Biochemist: The target is the bacterial addiction module toxin RelE. The site mixes greasy helical surface with lysines and glutamates, so a binder has to cover hydrocarbon without stranding charges.

The target sequence is: MYRIKFYEDTKGRCPLAEFLGKCGIKVEAKFMKLLKILAYEGPNLKRPYADILSDGIRELRVSFGSGQYRGLYFFFHKDSIIVTHGFMKKTDAVPQGEIARALRCKMDFESRFVRGEIRI

The starting minibinder, 70 residues long, is: QSAAEEFEAILDEAASLLEEEPEGGDDDDEDDEKFFKEIIRRFQNKYGMSEEEAEKYFRKLFYSFLKGRQ

Folding the sequences together gives this model.
Amino acid sequence: MYRIKFYEDTKGRCPLAEFLGKCGIKVEAKFMKLLKILAYEGPNLKRPYADILSDGIRELRVSFGSGQYRGLYFFFHKDSIIVTHGFMKKTDAVPQGEIARALRCKMDFESRFVRGEIRI
Amino acid sequence: QSAAEEFEAILDEAASLLEEEPEGGDDDDEDDEKFFKEIIRRFQNKYGMSEEEAEKYFRKLFYSFLKGRQ
């Protein structure tokens, strides 16, 4: 079973929390349900619930009502999943800008971990 | 028991009552509604709160979970 961790920037802000605060309580609950499934399934979680994007970035796929939501994540060490941020998908493909954002979060997380500023 | 542990226990209980869908992309909105309502009902019953109070408490625990679990 994997540990789910949420990326925080250097000021302690959590992008996923900020995003979900705009989505409403039922979407928050749906995300939690899928995050617990992700923790259990780990790398085995597949379409339609998750998929591999690029450069170690994966997507958690959350549908609620007419909305299509995504949480991007990466694996770290052997037992951690780091969720970088969330967004509402408006097109068929994940925008390259969202993948680039997740990569920036990953680089920041890994850098701060090496410097001893993050514990896992 | 900490608030975060209590929150996770309630989620696990609610999820177990709704049981065993393949984690499909075509989730029925009715099933998602039942999951959410069961969470809220369990908060109401455990703490004797109104539905509105239970929703506020759920959000408090959820954001604590996002920020403080790690």

Structural biologist: The structures and outcomes here are all computed rather than measured, so every statement about binding is a prediction. Each step is compared with the baseline, the best design so far. Residues belong to the binder unless I assign them to the target.

Biochemist: What does p.Phe62Ala do in helix 3?

Structural biologist: Computed binding goes up greatly, and this becomes the baseline. Phe62 lies against target Leu20, Glu28 and Met32, whereas alanine only grazes the last two. Tyr63 loses its hydrogen bonds, but Phe58 reaches target Glu28, Arg59 bonds to the backbone of target Leu20, and Asp32 pairs with target Lys33. The rigid ring may have kept its neighbors from settling.

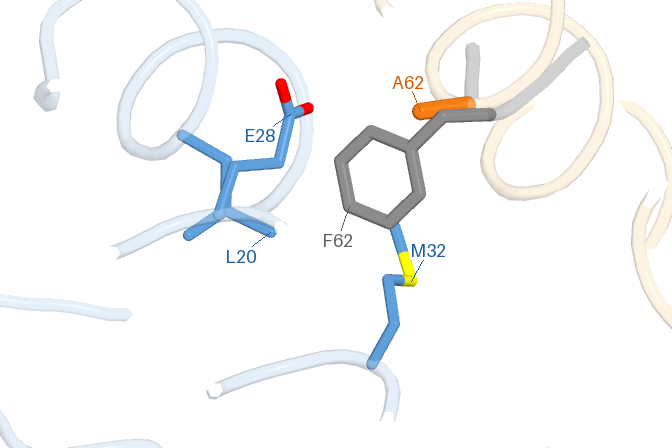
The p.Phe62Ala site is shown with the old side chain gray, the new one orange, and target Leu20, Glu28 and Met32 blue. Dashes in these pictures mark polar contacts in a single prediction; only those that persist from model to model count as bonds in the text.

Biochemist: And p.Gly24Leu, in the loop after helix 1?

Structural biologist: Predicted binding is essentially unchanged, so glycine stays. It has no steady partner, and leucine merely brushes target Tyr49, probably burying too little to matter.

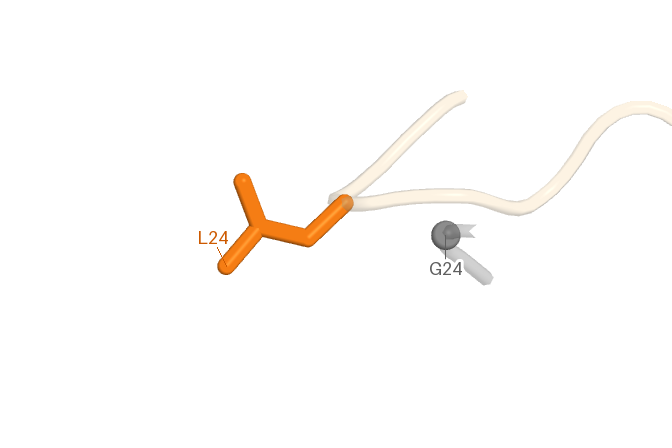
For p.Gly24Leu, the old binder is laid onto the new pose, with no target residue near enough to draw.

Biochemist: How about p.Phe65Trp + p.Lys67Arg + p.Gln70Asn, near the C terminus?

Structural biologist: The set is computed to be about neutral and is not kept. Tryptophan retains target Phe6 and Met32 and adds target Leu35 and Lys36, while arginine adds target Cys14. However, Asn70 lacks glutamine's contact with target Glu8, and Arg69 loses a backbone hydrogen bond to target Phe6. Gains and losses may cancel.

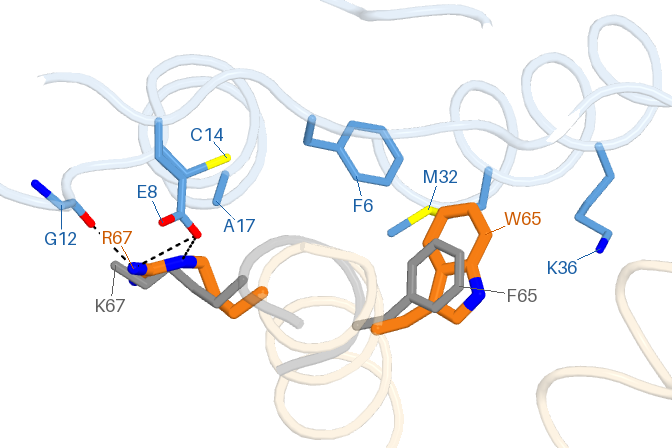
Here p.Phe65Trp + p.Lys67Arg appears with target Phe6, Glu8, Cys14, Met32 and Lys36.

Biochemist: What comes of p.Ala9Gln + p.Glu13Gln + p.Lys67Arg?

Structural biologist: This design is predicted to bind more tightly, and all three mutations enter the baseline. Positions 9 and 13, in helix 1, have no steady target contact before or after. Arg67 keeps lysine's salt bridge to target Glu8 and hydrogen bond to the backbone of target Gly12, and also rests on target Cys14. Leu66 gains target Leu20, while Arg69 lets go of target Ile4 and Phe6. Arginine's broader head could help, but it was also in the preceding neutral set, so the credit cannot be assigned.

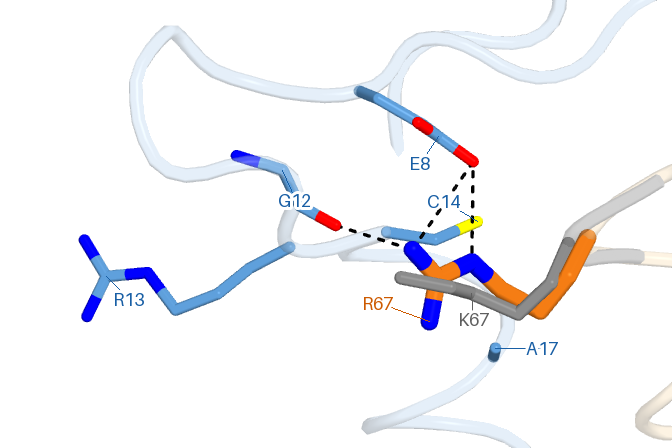
The p.Lys67Arg site is drawn with target Glu8, Gly12, Arg13, Cys14 and Ala17.

Biochemist: What about p.Phe58Gln, in helix 3?

Structural biologist: Predicted binding is sharply reduced, and Phe58 stays. Its ring covers target Ile25, Glu28 and Ala29, while glutamine offers just a hydrogen bond to the backbone of target Ile25. Salt bridges to target Lys30 and Lys33 also disappear. A polar amide seems a poor substitute for that nonpolar cover.

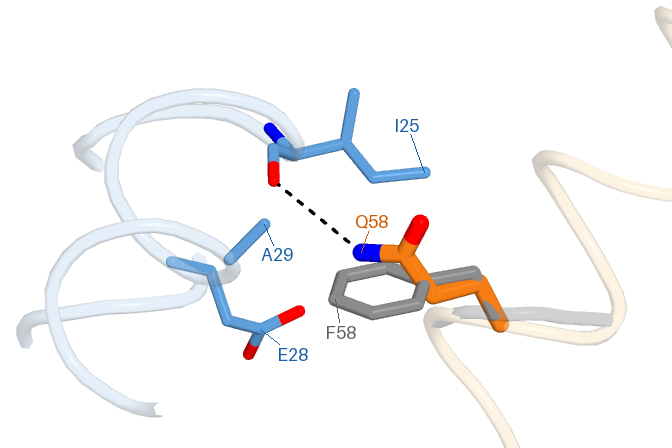
Target Ile25, Glu28 and Ala29 are shown beside p.Phe58Gln.

Biochemist: And p.Gly25Phe + p.Arg59Thr + p.Leu66Trp?

Structural biologist: Computed binding goes down steeply, so the baseline holds. Arg59 bonds to the backbone of target Leu20 and Cys23, pairs with target Glu28 and lies along target Ile25. The short threonine only skims that isoleucine. Trp66 gains target Leu35 but gives up target Leu16, Ala17 and Leu20, and Phe25, in the loop, hardly reaches target Lys33. Either helix 3 mutation could account for the drop.

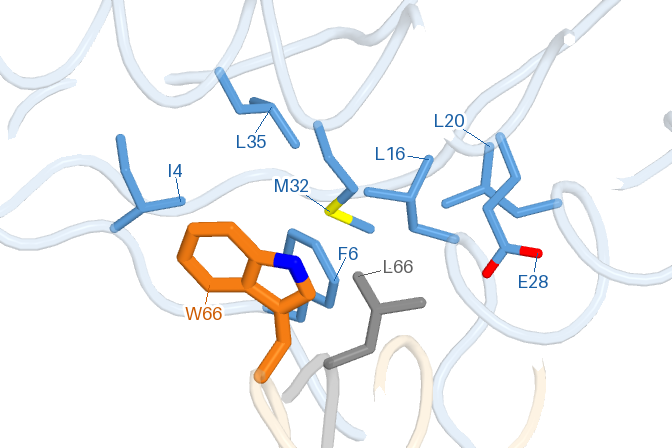
This view shows p.Leu66Trp with target Phe6, Leu16, Leu20, Met32 and Leu35.

Biochemist: How does p.Phe35Tyr + p.Phe58Leu + p.Arg67Glu fare?

Structural biologist: It is computed to be strongly unfavorable and is dropped. No reliable pose emerges, so I can only reason from the baseline. Tyrosine adds a hydroxyl where Phe35 meets target Ala29 and Lys33, leucine shrinks the cover over target Ile25, and glutamate would face a like charge in target Glu8.

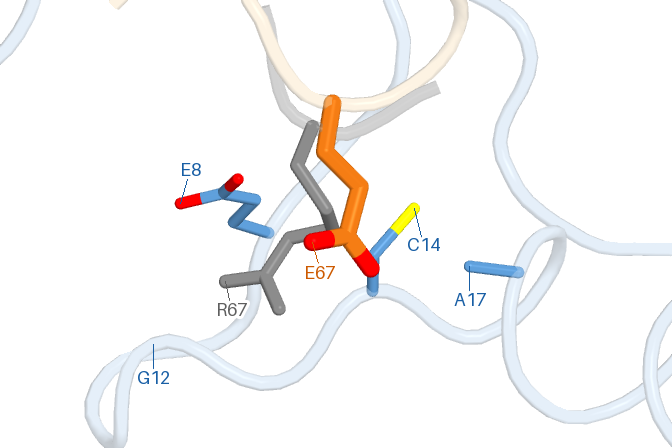
Laid onto the earlier pose, p.Arg67Glu appears with target Glu8, Gly12, Cys14 and Ala17.

Biochemist: What happens with p.Leu11Ile + p.Phe36Ser + p.Tyr63Pro?

Structural biologist: The variant is predicted to bind far more weakly, cannot be placed with confidence, and is set aside. In the baseline, Leu11 touches target Met32 and Lys36, Phe36 covers target Ile25 and Lys26, and Tyr63 meets target Ala17. Serine removes a large nonpolar surface and proline may disrupt helix 3, but their effects cannot be separated from isoleucine's.

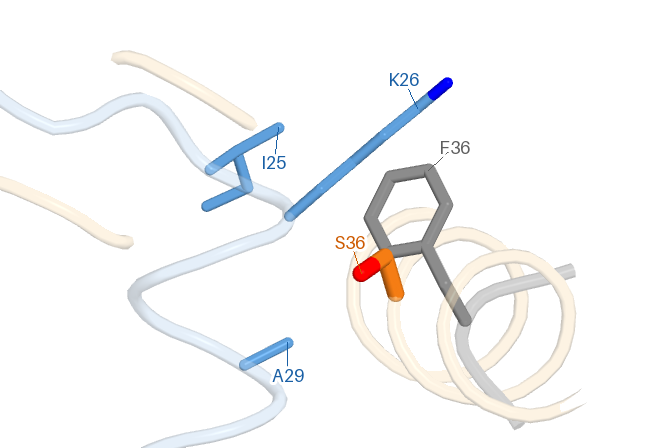
The p.Phe36Ser site is shown with target Ile25, Lys26 and Ala29.

Biochemist: And p.Phe36Arg alone, in helix 2?

Structural biologist: Predicted binding is greatly reduced, so Phe36 remains. There is no trustworthy pose, but a positive charge plausibly suits neither the hydrocarbon of target Ile25 nor the charge of target Lys26.

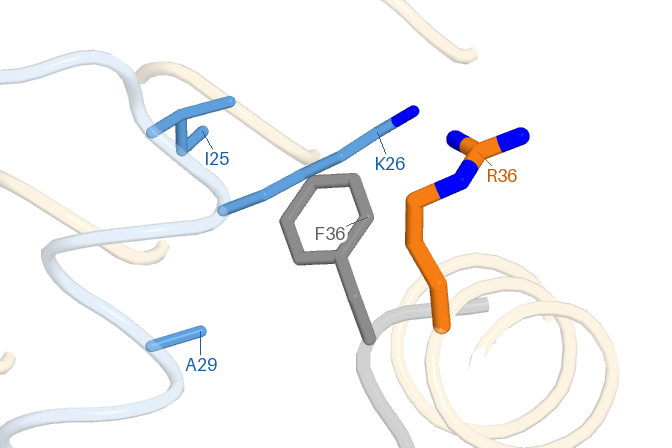
Overlaid on the earlier pose, p.Phe36Arg sits by target Ile25, Lys26 and Ala29.

Biochemist: What does p.Phe7Arg + p.Phe58Tyr give?

Structural biologist: Computed binding goes far down, and neither is kept. The pose is uncertain. Arginine would put charge where Phe7, in helix 1, leans on target Met32, and tyrosine might bury an unpaired hydroxyl near target Ile25 and Ala29. Either could be responsible.

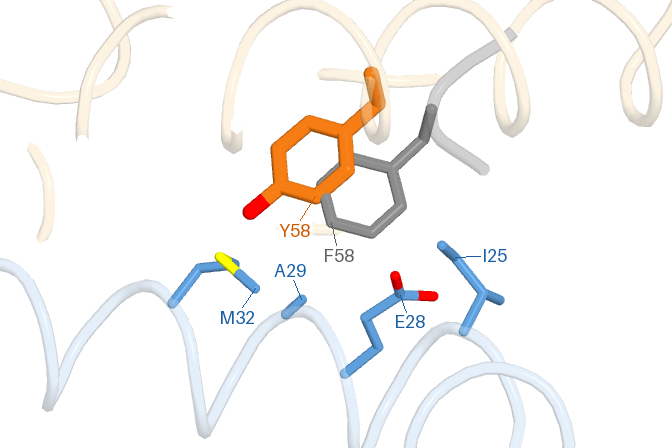
Target Ile25, Glu28, Ala29 and Met32 are drawn around p.Phe58Tyr.

Biochemist: How about p.Arg59Lys + p.Leu66Phe?

Structural biologist: The pair is computed to be very unfavorable, leaving the baseline in place. Lysine keeps target Ile25 and the salt bridge to target Glu28, but trades the backbone bonds to target Leu20 and Cys23 for one to target Gly21. Phe66 keeps leucine's partners and adds target Glu28, which Phe58 loses. Arginine's forked hydrogen bonding may be missed, or the ring may crowd the site.

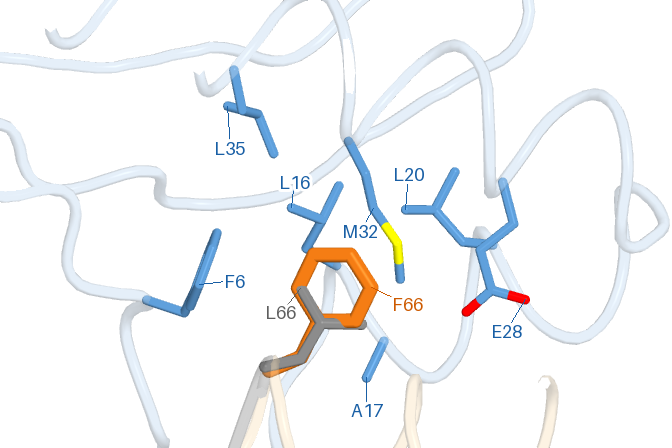
Here p.Leu66Phe appears among target Phe6, Leu16, Ala17, Leu20, Glu28 and Met32.

Biochemist: And p.Glu33Lys + p.Arg67Ala?

Structural biologist: That design is predicted to bind much more weakly and is discarded. Reversing the charge at position 33, in helix 2, removes its salt bridge to target Lys26. Ala67 can neither pair with target Glu8 nor reproduce the bond to target Gly12, and the links from Asp27 to target Lys30 and Asp29 to target Gly65 vanish too. Losses in both regions may contribute.

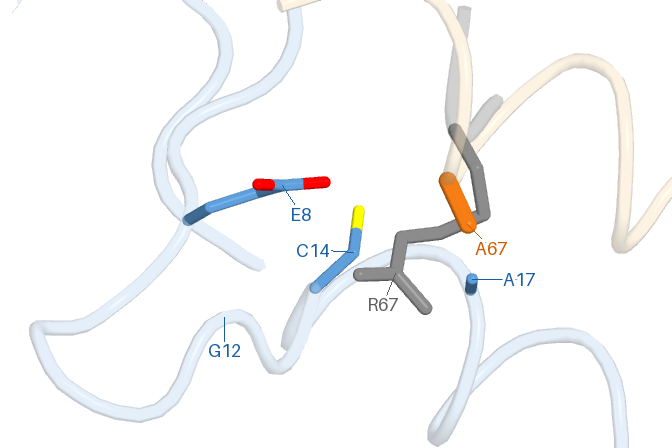
The p.Arg67Ala site is drawn with target Glu8, Gly12, Cys14 and Ala17.

Biochemist: What about p.Phe7Tyr + p.Leu11Phe + p.Phe58Leu?

Structural biologist: Predicted binding is heavily reduced, so the baseline stands. Without a dependable pose, I can only suggest that enlarging two helix 1 residues beside target Met32, while shrinking Phe58, spoils the fit.

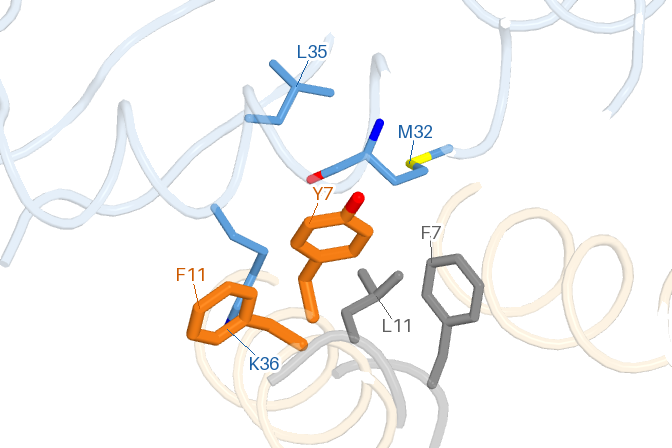
Placed on the earlier pose, p.Phe7Tyr + p.Leu11Phe is shown with target Met32, Leu35 and Lys36.

Biochemist: What does p.Glu33Phe do?

Structural biologist: It is computed to be unfavorable and is not adopted. The ring still lies against target Lys26 but cannot form glutamate's salt bridge. Asp27 also loses target Lys30, and Asp32 loses target Phe64. The bulky ring seems to unsettle its neighbors and offer little in return.

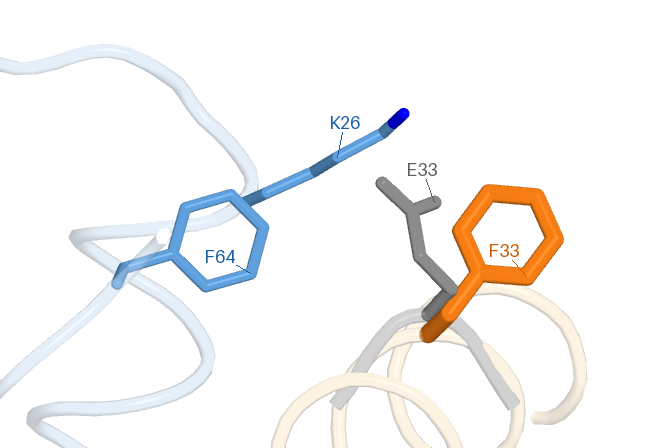
Target Lys26 and Phe64 are shown next to p.Glu33Phe.

Biochemist: And p.Ala62Leu + p.Arg69Glu?

Structural biologist: Computed binding stays about level, and the baseline is retained. Leu62 adds target Met32 to alanine's contact with target Glu28, and Tyr63 regains its hydrogen bonds. In exchange, Phe58 loses target Glu28, Arg59 loses target Leu20, and Asp27 loses target Lys30. Position 69 has no steady partner either way. Leucine appears tolerable at position 62, at least in this pairing.

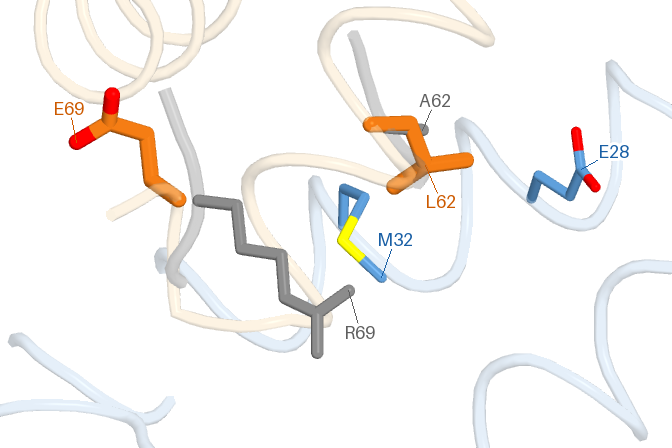
This view shows p.Ala62Leu + p.Arg69Glu with target Glu28 and Met32.

Biochemist: How does p.Glu8Met + p.Arg59His turn out?

Structural biologist: It is predicted to bind more weakly, so neither carries forward. In helix 1, the binder's Glu8 forms a salt bridge with target Lys36, which methionine can only lean on. His59 hydrogen bonds to target Glu28 but lacks arginine's backbone bonds and contact with target Ile25. Each mutation removes an ion pair, so both may cost something.

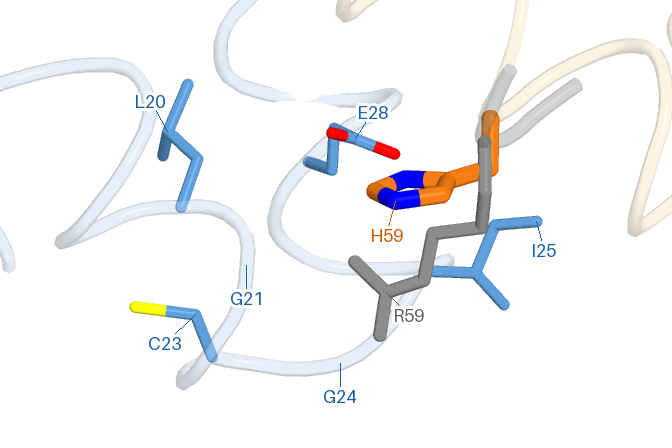
The p.Arg59His site appears with target Leu20, Cys23, Ile25 and Glu28.

Biochemist: What about p.Ala15Leu + p.Glu33Val?

Structural biologist: Predicted binding is improved, and both join the baseline. Ala15, in helix 1, has no steady contact, whereas leucine reaches target Lys33 and Lys36, presumably along their hydrocarbon stems. Val33 leaves target Lys26 for target Phe64, which Asp29 now touches too. The new packing may outweigh the lost salt bridges to target Lys26 and Lys30, though neither mutation is tested alone.

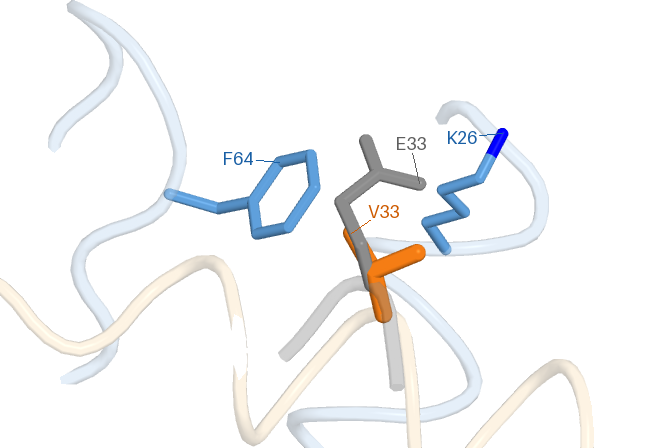
Here p.Glu33Val is drawn with target Lys26 and Phe64.

Biochemist: And p.Gln44Met, in helix 2?

Structural biologist: Predicted binding is effectively unchanged, and glutamine stays. Neither side chain steadily touches the target. Phe35 loses its contact with target Ala29, at no evident cost.

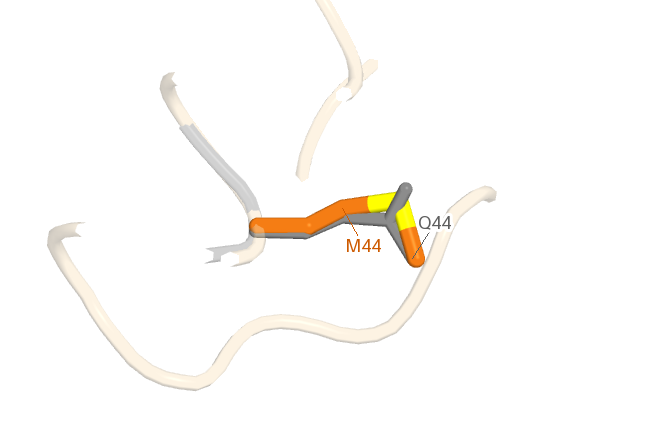
The p.Gln44Met site is shown with no target residue close enough to draw.

Biochemist: Which design is best overall?

Structural biologist: It is p.Ala9Gln + p.Glu13Gln + p.Ala15Leu + p.Glu33Val + p.Phe62Ala + p.Lys67Arg, which has a confidently modeled interface and is predicted to bind far more tightly than the start.

Its sequence is: QSAAEEFEQILDQALSLLEEEPEGGDDDDEDDVKFFKEIIRRFQNKYGMSEEEAEKYFRKLAYSFLRGRQ

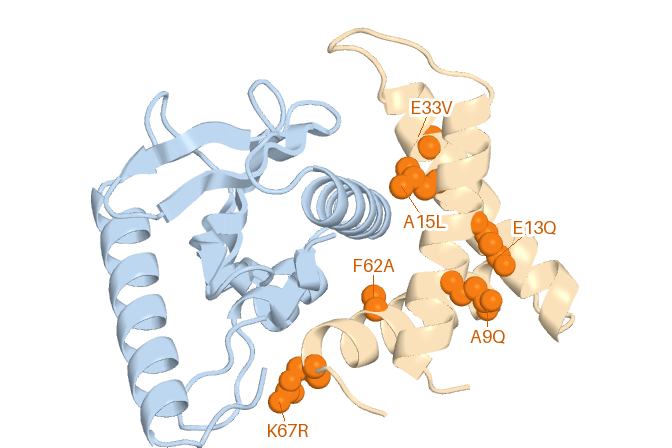
The whole final complex shows the target in pale blue, the binder in pale orange, and side chains that differ from the start as orange spheres.

Biochemist: So what does this target want from a binder?

Structural biologist: The predictions favor a closely fitted nonpolar center. The clearest evidence is for Phe36 and Phe58 over target Ile25 and Ala29, since a single polar replacement of either is very costly. Position 62 does much better with alanine than with phenylalanine, and seems to accept leucine. Phe7, Leu11 and Leu66 gather around target Met32, and Phe35 meets target Ala29 and Lys33, though the case for keeping these rests on combined mutations.

Around that center, the predictions favor Arg59 and Arg67, each pairing with a target glutamate while bonding to target backbone. The binder's Glu8, Asp12 and Asp32 offer acidic partners to target lysines, and Leu15 with Val33 is favored as a pair that extends the packing.

They argue against polar residues at 36 and 58 and phenylalanine at 33 or 62, and less directly against aromatic rings at 66 or replacing either arginine. Extra contacts alone do not ensure better computed binding: a side chain apparently also has to leave its neighbors room to make theirs.